The target is a transglycosylase SLT domain-containing protein from an uncultured Caudovirales phage.

Target sequence: MTALLLASALALADPVPEAWLDAVAQIESSSQPAARGDRGAARGEFQFHKEAWADCSKIRRQAKLPIYPYSCATDRAKAREYARTWLTWIQAELSARIGRKALAHETWLAFNLGMSGFARIGYQACLAEEPRYVKAMKMYVIIYAPKDPRK

Starting minibinder sequence: MIRIEFEVNTSVEYFDIPPDDADSTLDAVRDFLRITGLPDNITVRVIISRVDDDGGETKLIEAVYTAADKKFRVRRFR

Predicted starting complex, target first:
Amino acid sequence: MTALLLASALALADPVPEAWLDAVAQIESSSQPAARGDRGAARGEFQFHKEAWADCSKIRRQAKLPIYPYSCATDRAKAREYARTWLTWIQAELSARIGRKALAHETWLAFNLGMSGFARIGYQACLAEEPRYVKAMKMYVIIYAPKDPRK
Amino acid sequence: MIRIEFEVNTSVEYFDIPPDDADSTLDAVRDFLRITGLPDNITVRVIISRVDDDGGETKLIEAVYTAADKKFRVRRFR
Repeated sequence: MTALLLASALALADPVPEAWLDAVAQIESSSQPAARGDRGAARGEFQFHKEAWADCSKIRRQAKLPIYPYSCATDRAKAREYARTWLTWIQAELSARIGRKALAHETWLAFNLGMSGFARIGYQACLAEEPRYVKAMKMYVIIYAPKDPRK
Repeated sequence: MIRIEFEVNTSVEYFDIPPDDADSTLDAVRDFLRITGLPDNITVRVIISRVDDDGGETKLIEAVYTAADKKFRVRRFR
């Protein structure tokens, strides 16, 4: 049941924009592929924890996408493939939970806190601790501030 | 380059974007605060500067929001 729902959500979801991946990498690691955080428990440009990487692997296996070991979280291309899958799935799942399309900063908060962690604060960015709140603001401004598309 | 510095109480983030529009950047911060709500004791300070090729910084906007005022108090430098 859960596996079918996960595959269905990914199959129906539009991919998150590539700009979201760039912004998350900047926020999580200053775009450093060898970064280690959370006392070594988070790896790479996107600061994946082992559990999130494993969950993303389950989604990718069901969607018939390549699966990589967690050691690949420091490989720029493979980590970006995983981040694309995982953020796309998170946005779809979060959107279903809140009854509207989740915004970029909300998707990042669910990524960073975990879906359960964001659920515990009612999916409300204003209830996040200050370091995460200011990063959510940064994510919002990076993605949503008007830009001249012709530049 | 435009440099944007956010200060939320003691937490600080900053980043640079191509020169575009300091006012529309501040509007995006206003929109964020409007749609997300605010922690009870929040102070938000936003500094938007132009960063020259030689690294010189020129302030364009300084804005401070407090929960008591529920709006930005904005200073423009030009």

None of these binders has been made or tested, so every structure and binding effect is a prediction.

## Variant 1: F15Y and F32L

The starting binder is the current lead. Its F15, on strand 2, rests against target K138, V141 and I142, while its F32, on helix 1, nestles among target H105, Y133, A136, M137 and Y140. Against this lead, F15Y with F32L is predicted to leave a far poorer binder, so both are dropped. No reliable bound arrangement emerges. Leucine may underfill the space around position 32, though the pair's effects cannot be separated.

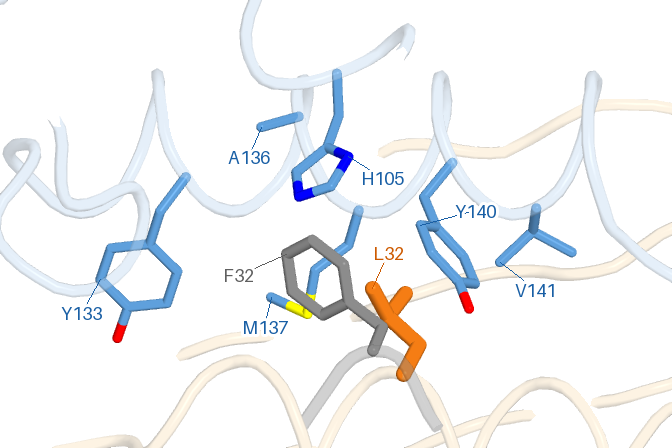
F32L beside target H105, Y133, M137 and Y140, with the old side chain gray, the new one orange and target residues blue. In every panel, a dashed line is a polar contact in that particular model; the discussion ignores those that don't recur across predictions.

## Variant 2: Y14F and P39G

Binder Y14, on strand 2, grazes target K138, and loop residue P39 lies against target C126 and Y133. With Y14F and P39G, the binder is expected to bind about as before, and the lead stays. F14 still grazes K138, while G39 makes no lasting contact. The proline's packing seems dispensable, perhaps offset as binder V8 and I42 reach target E130.

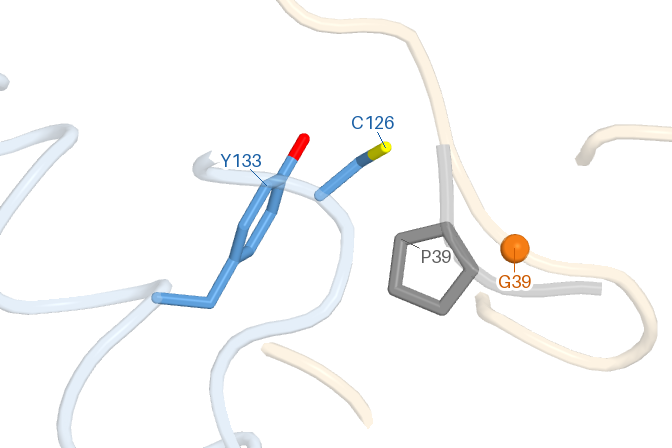
P39G near target C126 and Y133.

## Variant 3: V8E and F32W

Binder V8, on strand 1, touches target Y133 and V134, and F32 sits between target H105 and Y140. Evaluated together, V8E and F32W give a far looser predicted binder and are discarded. W32 keeps the old contacts, adds target A125 and hydrogen-bonds to Y133. However, E8 brings negative charge near target E130, and binder N9 loses its hydrogen bond there. Repulsion is plausible, although tryptophan's bulk could also matter.

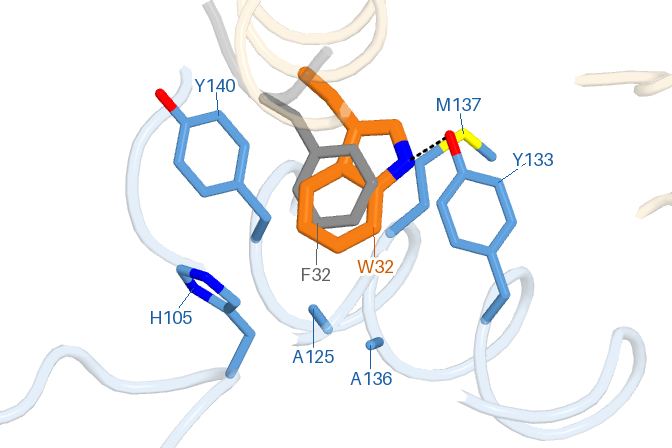
F32W among target H105, A125, Y133, M137 and Y140.

## Variant 4: T10L and D31Q

Binder T10, in a loop, brushes target E130, and D31, on helix 1, meets target Y140. The predicted effect of T10L and D31Q on binding is a reduction, so neither is kept. Q31 still meets Y140, but L10 has no steady partner. Binder F6 and V8 lose some packing, suggesting that strand 1 sits less snugly.

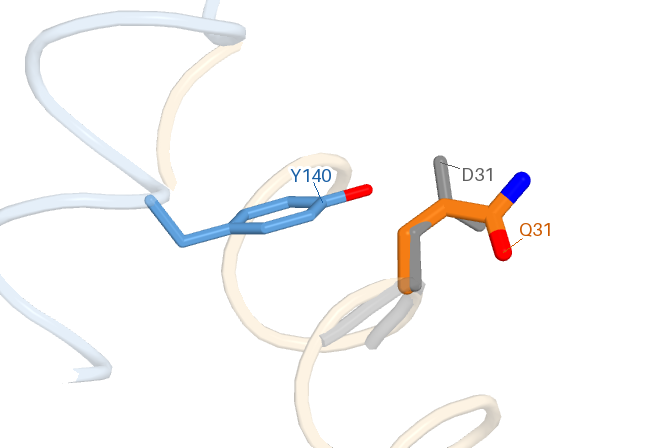
D31Q against target Y140.

## Variant 5: E7Q and I17M

Neither binder E7, on strand 1, nor I17, on strand 2, touches the target consistently. Against the current lead, E7Q with I17M is predicted to leave a better binder, which becomes the new lead. Q7 stays clear of the target, while M17 reaches target K147. The long, flexible methionine may extend the interface, though removing a negative charge at position 7 could also contribute.

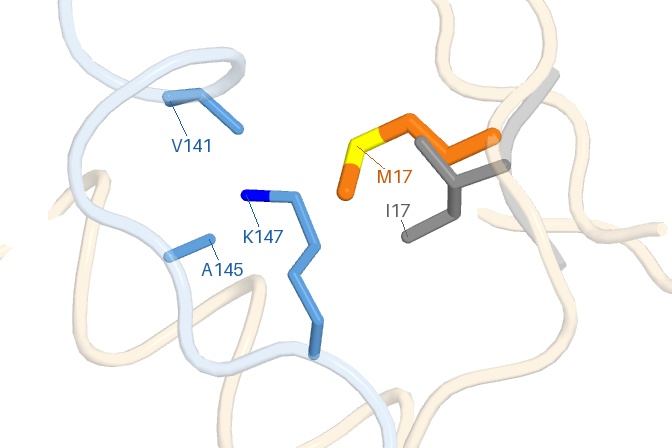
I17M near target V141, A145 and K147.

## Variant 6: F6Y and V29A

Binder F6, on strand 1, covers target V134, M137, K138 and V141, while V29, on helix 1, skims M137 and V141. Carrying F6Y and V29A, the binder is expected to bind less readily, and the lead stands. Y6 retains only M137 and V141, and A29 skims V141 alone. A hydroxyl may suit this largely nonpolar patch poorly, or alanine may leave a gap.

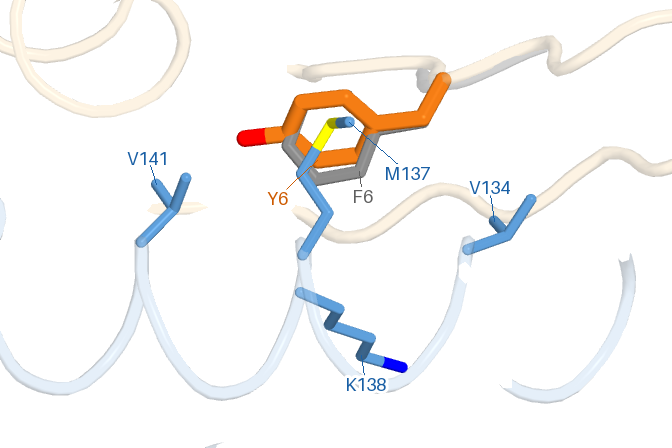
F6Y beside target V134, M137, K138 and V141.

## Variant 7: Y14Q and G37L

Binder Y14 grazes target K138, and the loop backbone at G37 hydrogen-bonds to target Y133. Y14Q and G37L yield a looser predicted binder than the current lead and are set aside. Q14 still grazes K138, but L37 loses the hydrogen bond and only brushes target C126. Neighboring binder T36 and P39 also lose packing. Glycine allows backbone angles that leucine resists, which this turn may need.

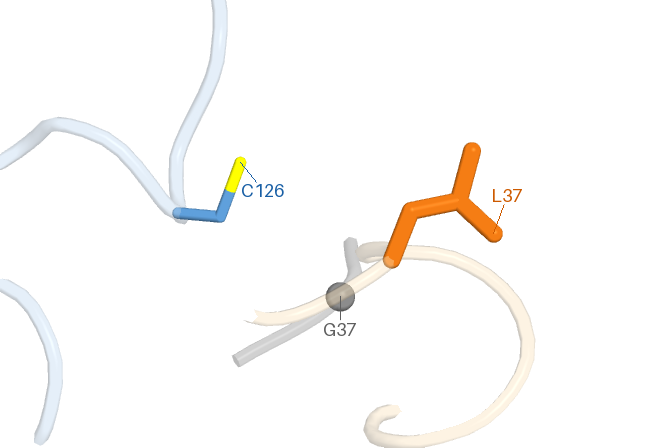
G37L near target C126.

## Variant 8: F15Y and V29Y

Binder F15 rests on target K138, V141 and I142, and V29 skims target M137 and V141. The computed effect of F15Y and V29Y on binding is a large reduction, so the lead stays. Y29 presses on M137 and V141, while binder F6 and Y15 both lose V141. Binder D20 also approaches the like-charged target D148. The big ring at position 29 may crowd out its neighbors.

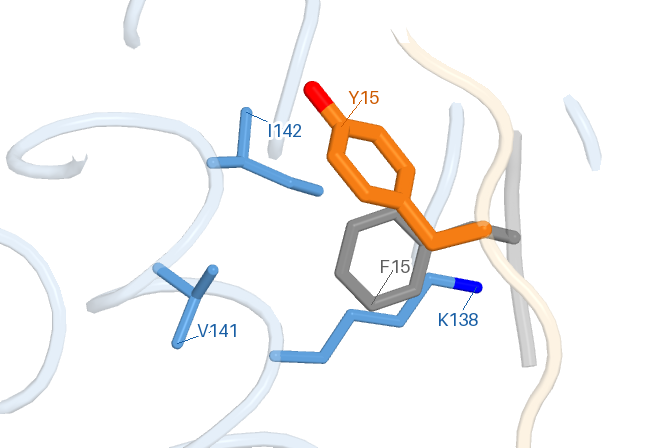
F15Y beside target K138, V141 and I142.

## Variant 9: E13D and I42T

Binder E13, on strand 2, touches target V134 and K135 and forms a salt bridge with K138. Loop residue I42 brushes target E130. E13D with I42T is predicted to leave binding essentially unchanged, and neither is adopted. D13 packs less but bridges to both lysines, while T42 makes no lasting contact. Negative charge at position 13 seems to matter more than length.

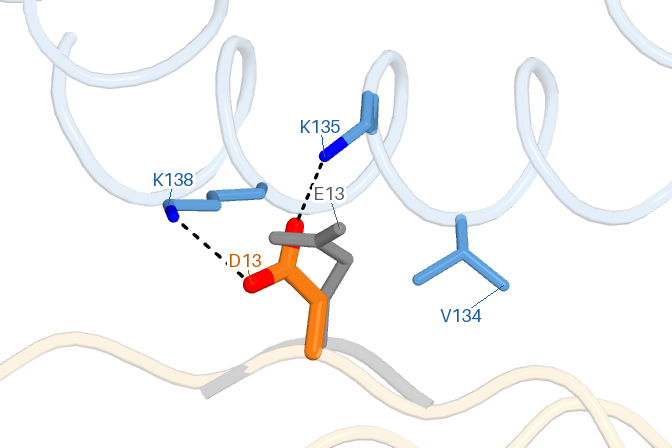
E13D near target V134, K135 and K138.

## Variant 10: S11A and Y14I

On strand 2, binder S11 touches target E130 and Y14 grazes target K138. With S11A and Y14I, the binder is expected to bind more readily, and it becomes the current lead. A11 touches both E130 and target P131, while I14 has no steady contact. Alanine's methyl may suit the proline ring, and isoleucine, which favors strands, may steady the binder. Either could account for the gain.

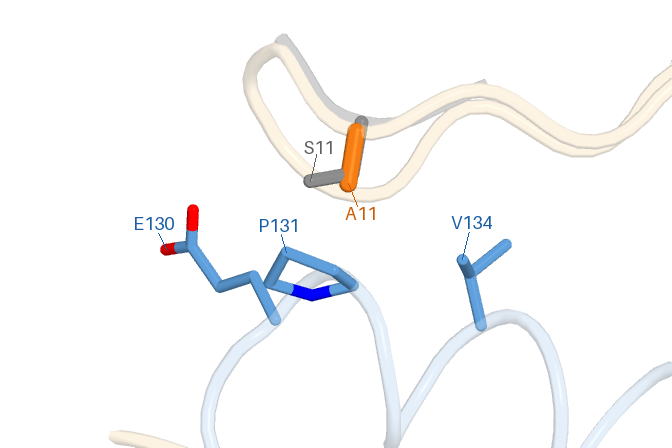
S11A beside target E130, P131 and V134.

## Variant 11: F15L and S24D

Binder F15 now rests on target K138 and I142, and S24, on helix 1, touches target P146. F15L and S24D give a binder predicted to be about as tight as the current lead, which is retained. Both new residues keep those partners, and the backbone of binder I14 gains a hydrogen bond to K138. Position 15 apparently does not require an aromatic ring.

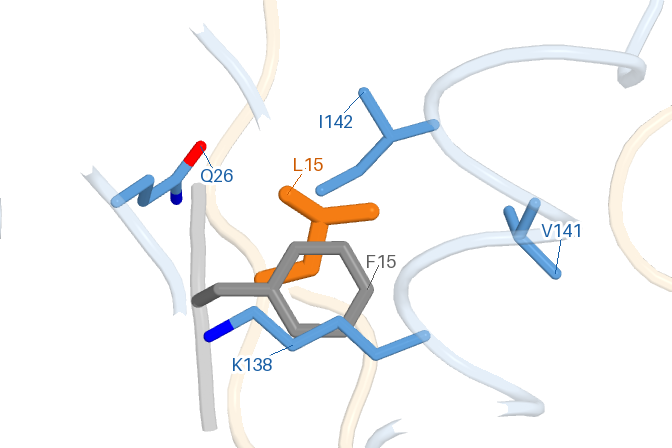
F15L near target Q26, K138, V141 and I142.

## Variant 12: F15Y and T25W

Binder F15 lies against target K138 and I142, while T25, on helix 1, skims target V141 and A145. The predicted effect of F15Y and T25W on binding is neutral, so the lead stays. Y15 adds target Q26, and W25 settles onto V141 and A145, but binder T36 and P39 lose packing. Tyrosine is tolerated here, hinting that its partners drove the losses in variants 1 and 8, although the lead has since changed.

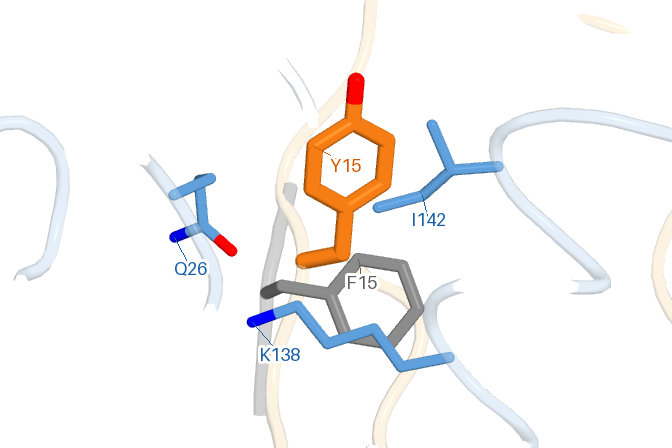
F15Y beside target Q26, K138 and I142.

## Variant 13: F15W and P19V

Binder F15 touches target K138 and I142, whereas loop residue P19 has no steady partner. F15W with P19V is predicted to leave an equally good binder and is not carried forward. W15 also reaches target V141, while V19 stays free. There seems to be room for a larger ring, but little reward.

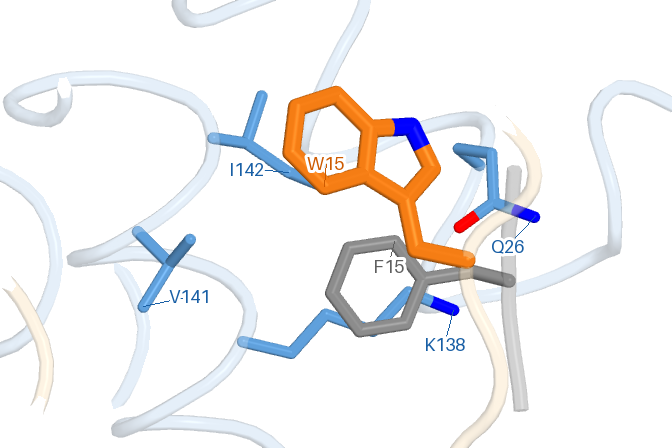
F15W near target Q26, K138, V141 and I142.

## Variant 14: F15D and P39I

Binder F15 sits on target K138 and I142, and P39 on target C126 and Y133. Carrying F15D and P39I, the binder is expected to bind far less readily, so both are dropped. The binder shifts position: D15 meets target Q26 through a backbone hydrogen bond, I39 has no steady contact, and strand 1 loses packing. A short, charged aspartate probably cannot cover the nonpolar I142, though P39I may share responsibility.

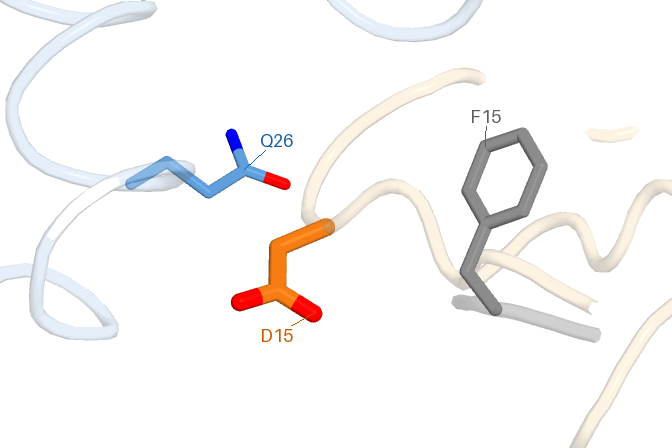
F15D near target Q26, with the old binder overlaid on the new pose.

## Variant 15: E13R and F15L

Binder E13 forms a salt bridge with target K138 and touches V134 and K135, while F15 rests on K138 and I142. E13R and F15L produce a far looser predicted binder, and the lead stands. R13 pairs with target E130 instead, and L15 trades I142 for V134. Since F15L was tolerated in variant 11, the likelier cause is placing a positive charge beside two target lysines.

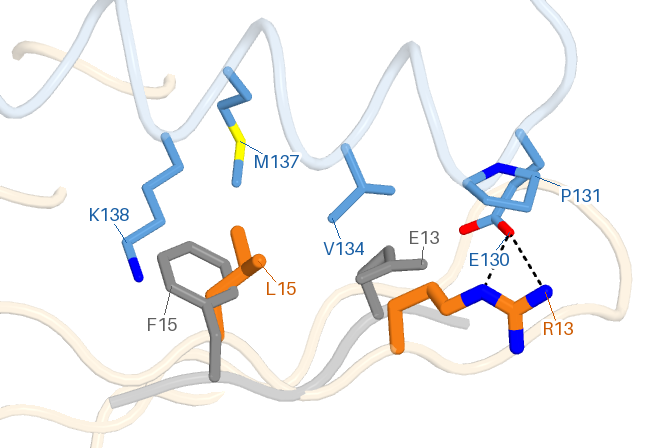
E13R and F15L near target E130, V134 and K138, with the old binder overlaid on the new pose.

## Variant 16: F15Q and P18N

Binder F15 contacts target K138 and I142, and loop residue P18 has no lasting contact. The computed effect of F15Q and P18N on binding is neutral, and neither is kept. Q15 holds both partners, while N18 remains free. Glutamine is polar, but uncharged and longer than aspartate, which may let it cover this surface.

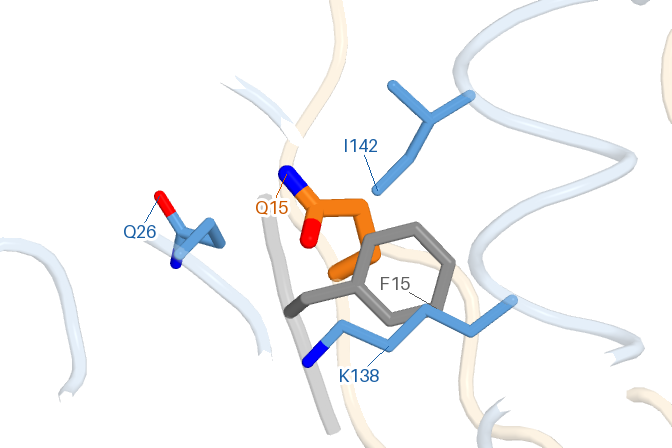
F15Q beside target Q26, K138 and I142.

## Variant 17: A11L and P39K

Binder A11 touches target E130 and P131, and P39 touches target C126 and Y133. A11L with P39K is predicted to leave binding about the same, so the lead stays. L11 adds target V134, while K39 hydrogen-bonds to the backbone of target C126 and A128 and lies along E130 and Y133. Packing lost at binder V8, E13 and L33 may cancel these gains.

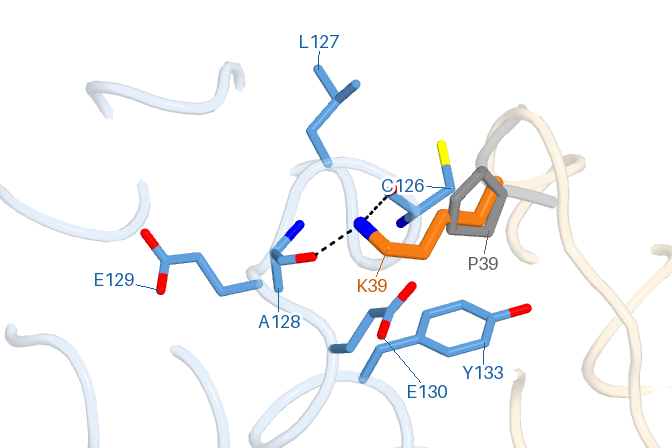
P39K near target C126, A128, E130 and Y133.

## Variant 18: T10A and F15L

Binder T10 brushes target E130, and F15 rests on target K138 and I142. With T10A and F15L, the binder is expected to bind as before, and the lead is retained. Both new residues keep the old contacts. Leucine again appears adequate at position 15, strengthening the case against E13R.

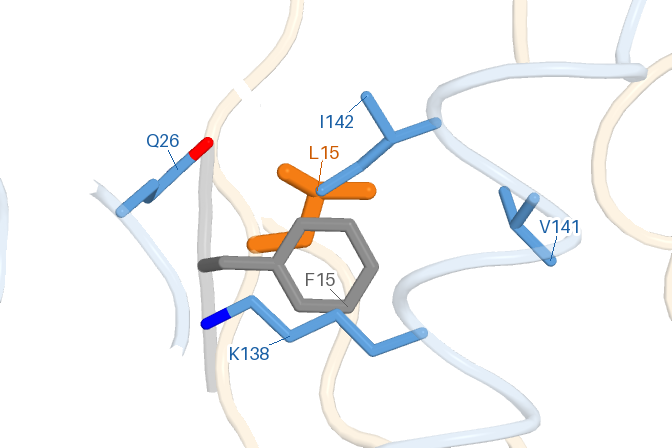
F15L beside target Q26, K138, V141 and I142.

## Variant 19: F6L and L38P

Binder F6 lies against target M137, K138 and V141, while loop residue L38 skims target C126 and Y133. F6L and L38P give a tighter predicted binder, which becomes the current lead. L6 keeps M137 and K138, and binder F15 regains V141. P38 and binder T36 now pack against Y133, although G37 loses its hydrogen bond there. Proline may stiffen the loop favorably, or leucine may fit more comfortably.

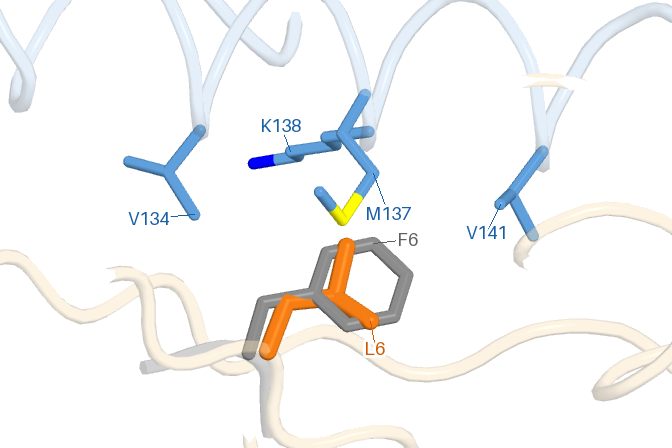
F6L beside target V134, M137, K138 and V141.

## What the target wants

Variant 19 is the best overall, carrying F6L, E7Q, S11A, Y14I, I17M and L38P. It is predicted to bind far better than the starting binder, with a confidently modelled interface.

Final sequence: MIRIELQVNTAVEIFDMPPDDADSTLDAVRDFLRITGPPDNITVRVIISRVDDDGGETKLIEAVYTAADKKFRVRRFR

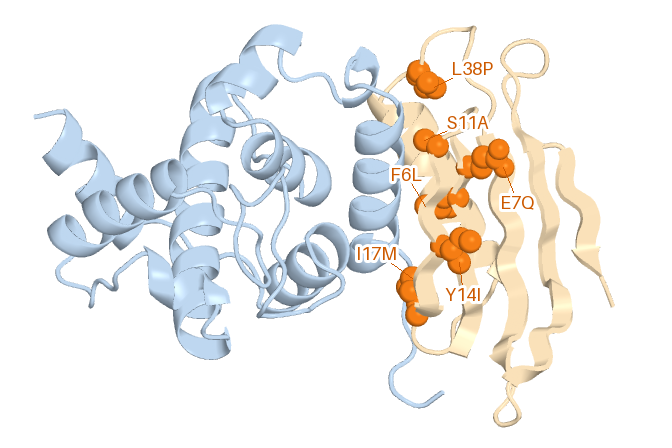
The final complex, with the target pale blue, the binder pale orange and side chains that differ from the start as orange spheres.

Because replacements came in pairs, individual preferences remain inferences. The predictions favor nonpolar coverage of the target helix running from E130 to I142. Binder F32 sits among target H105, Y133, A136, M137 and Y140, and both variants that replace it fare far worse. Binder L6, V29 and V44 cover target M137, while V8, L33, T36 and P38 gather around Y133. Binder A11 meets target P131, and M17 ends up against V141 and I142.

The favored polar contacts are an acidic residue at binder position 13 facing target K138, and hydrogen bonds from binder N9 to target E130 and from T36 to Y133. Binder position 15 accepts varied uncharged side chains long enough to reach target I142.

The predictions argue against negative charge at binder position 8 or 15, positive charge at 13, tyrosine at 6, either alanine or tyrosine at 29, and leucine in place of G37. Extra contacts alone do not reliably improve predicted binding.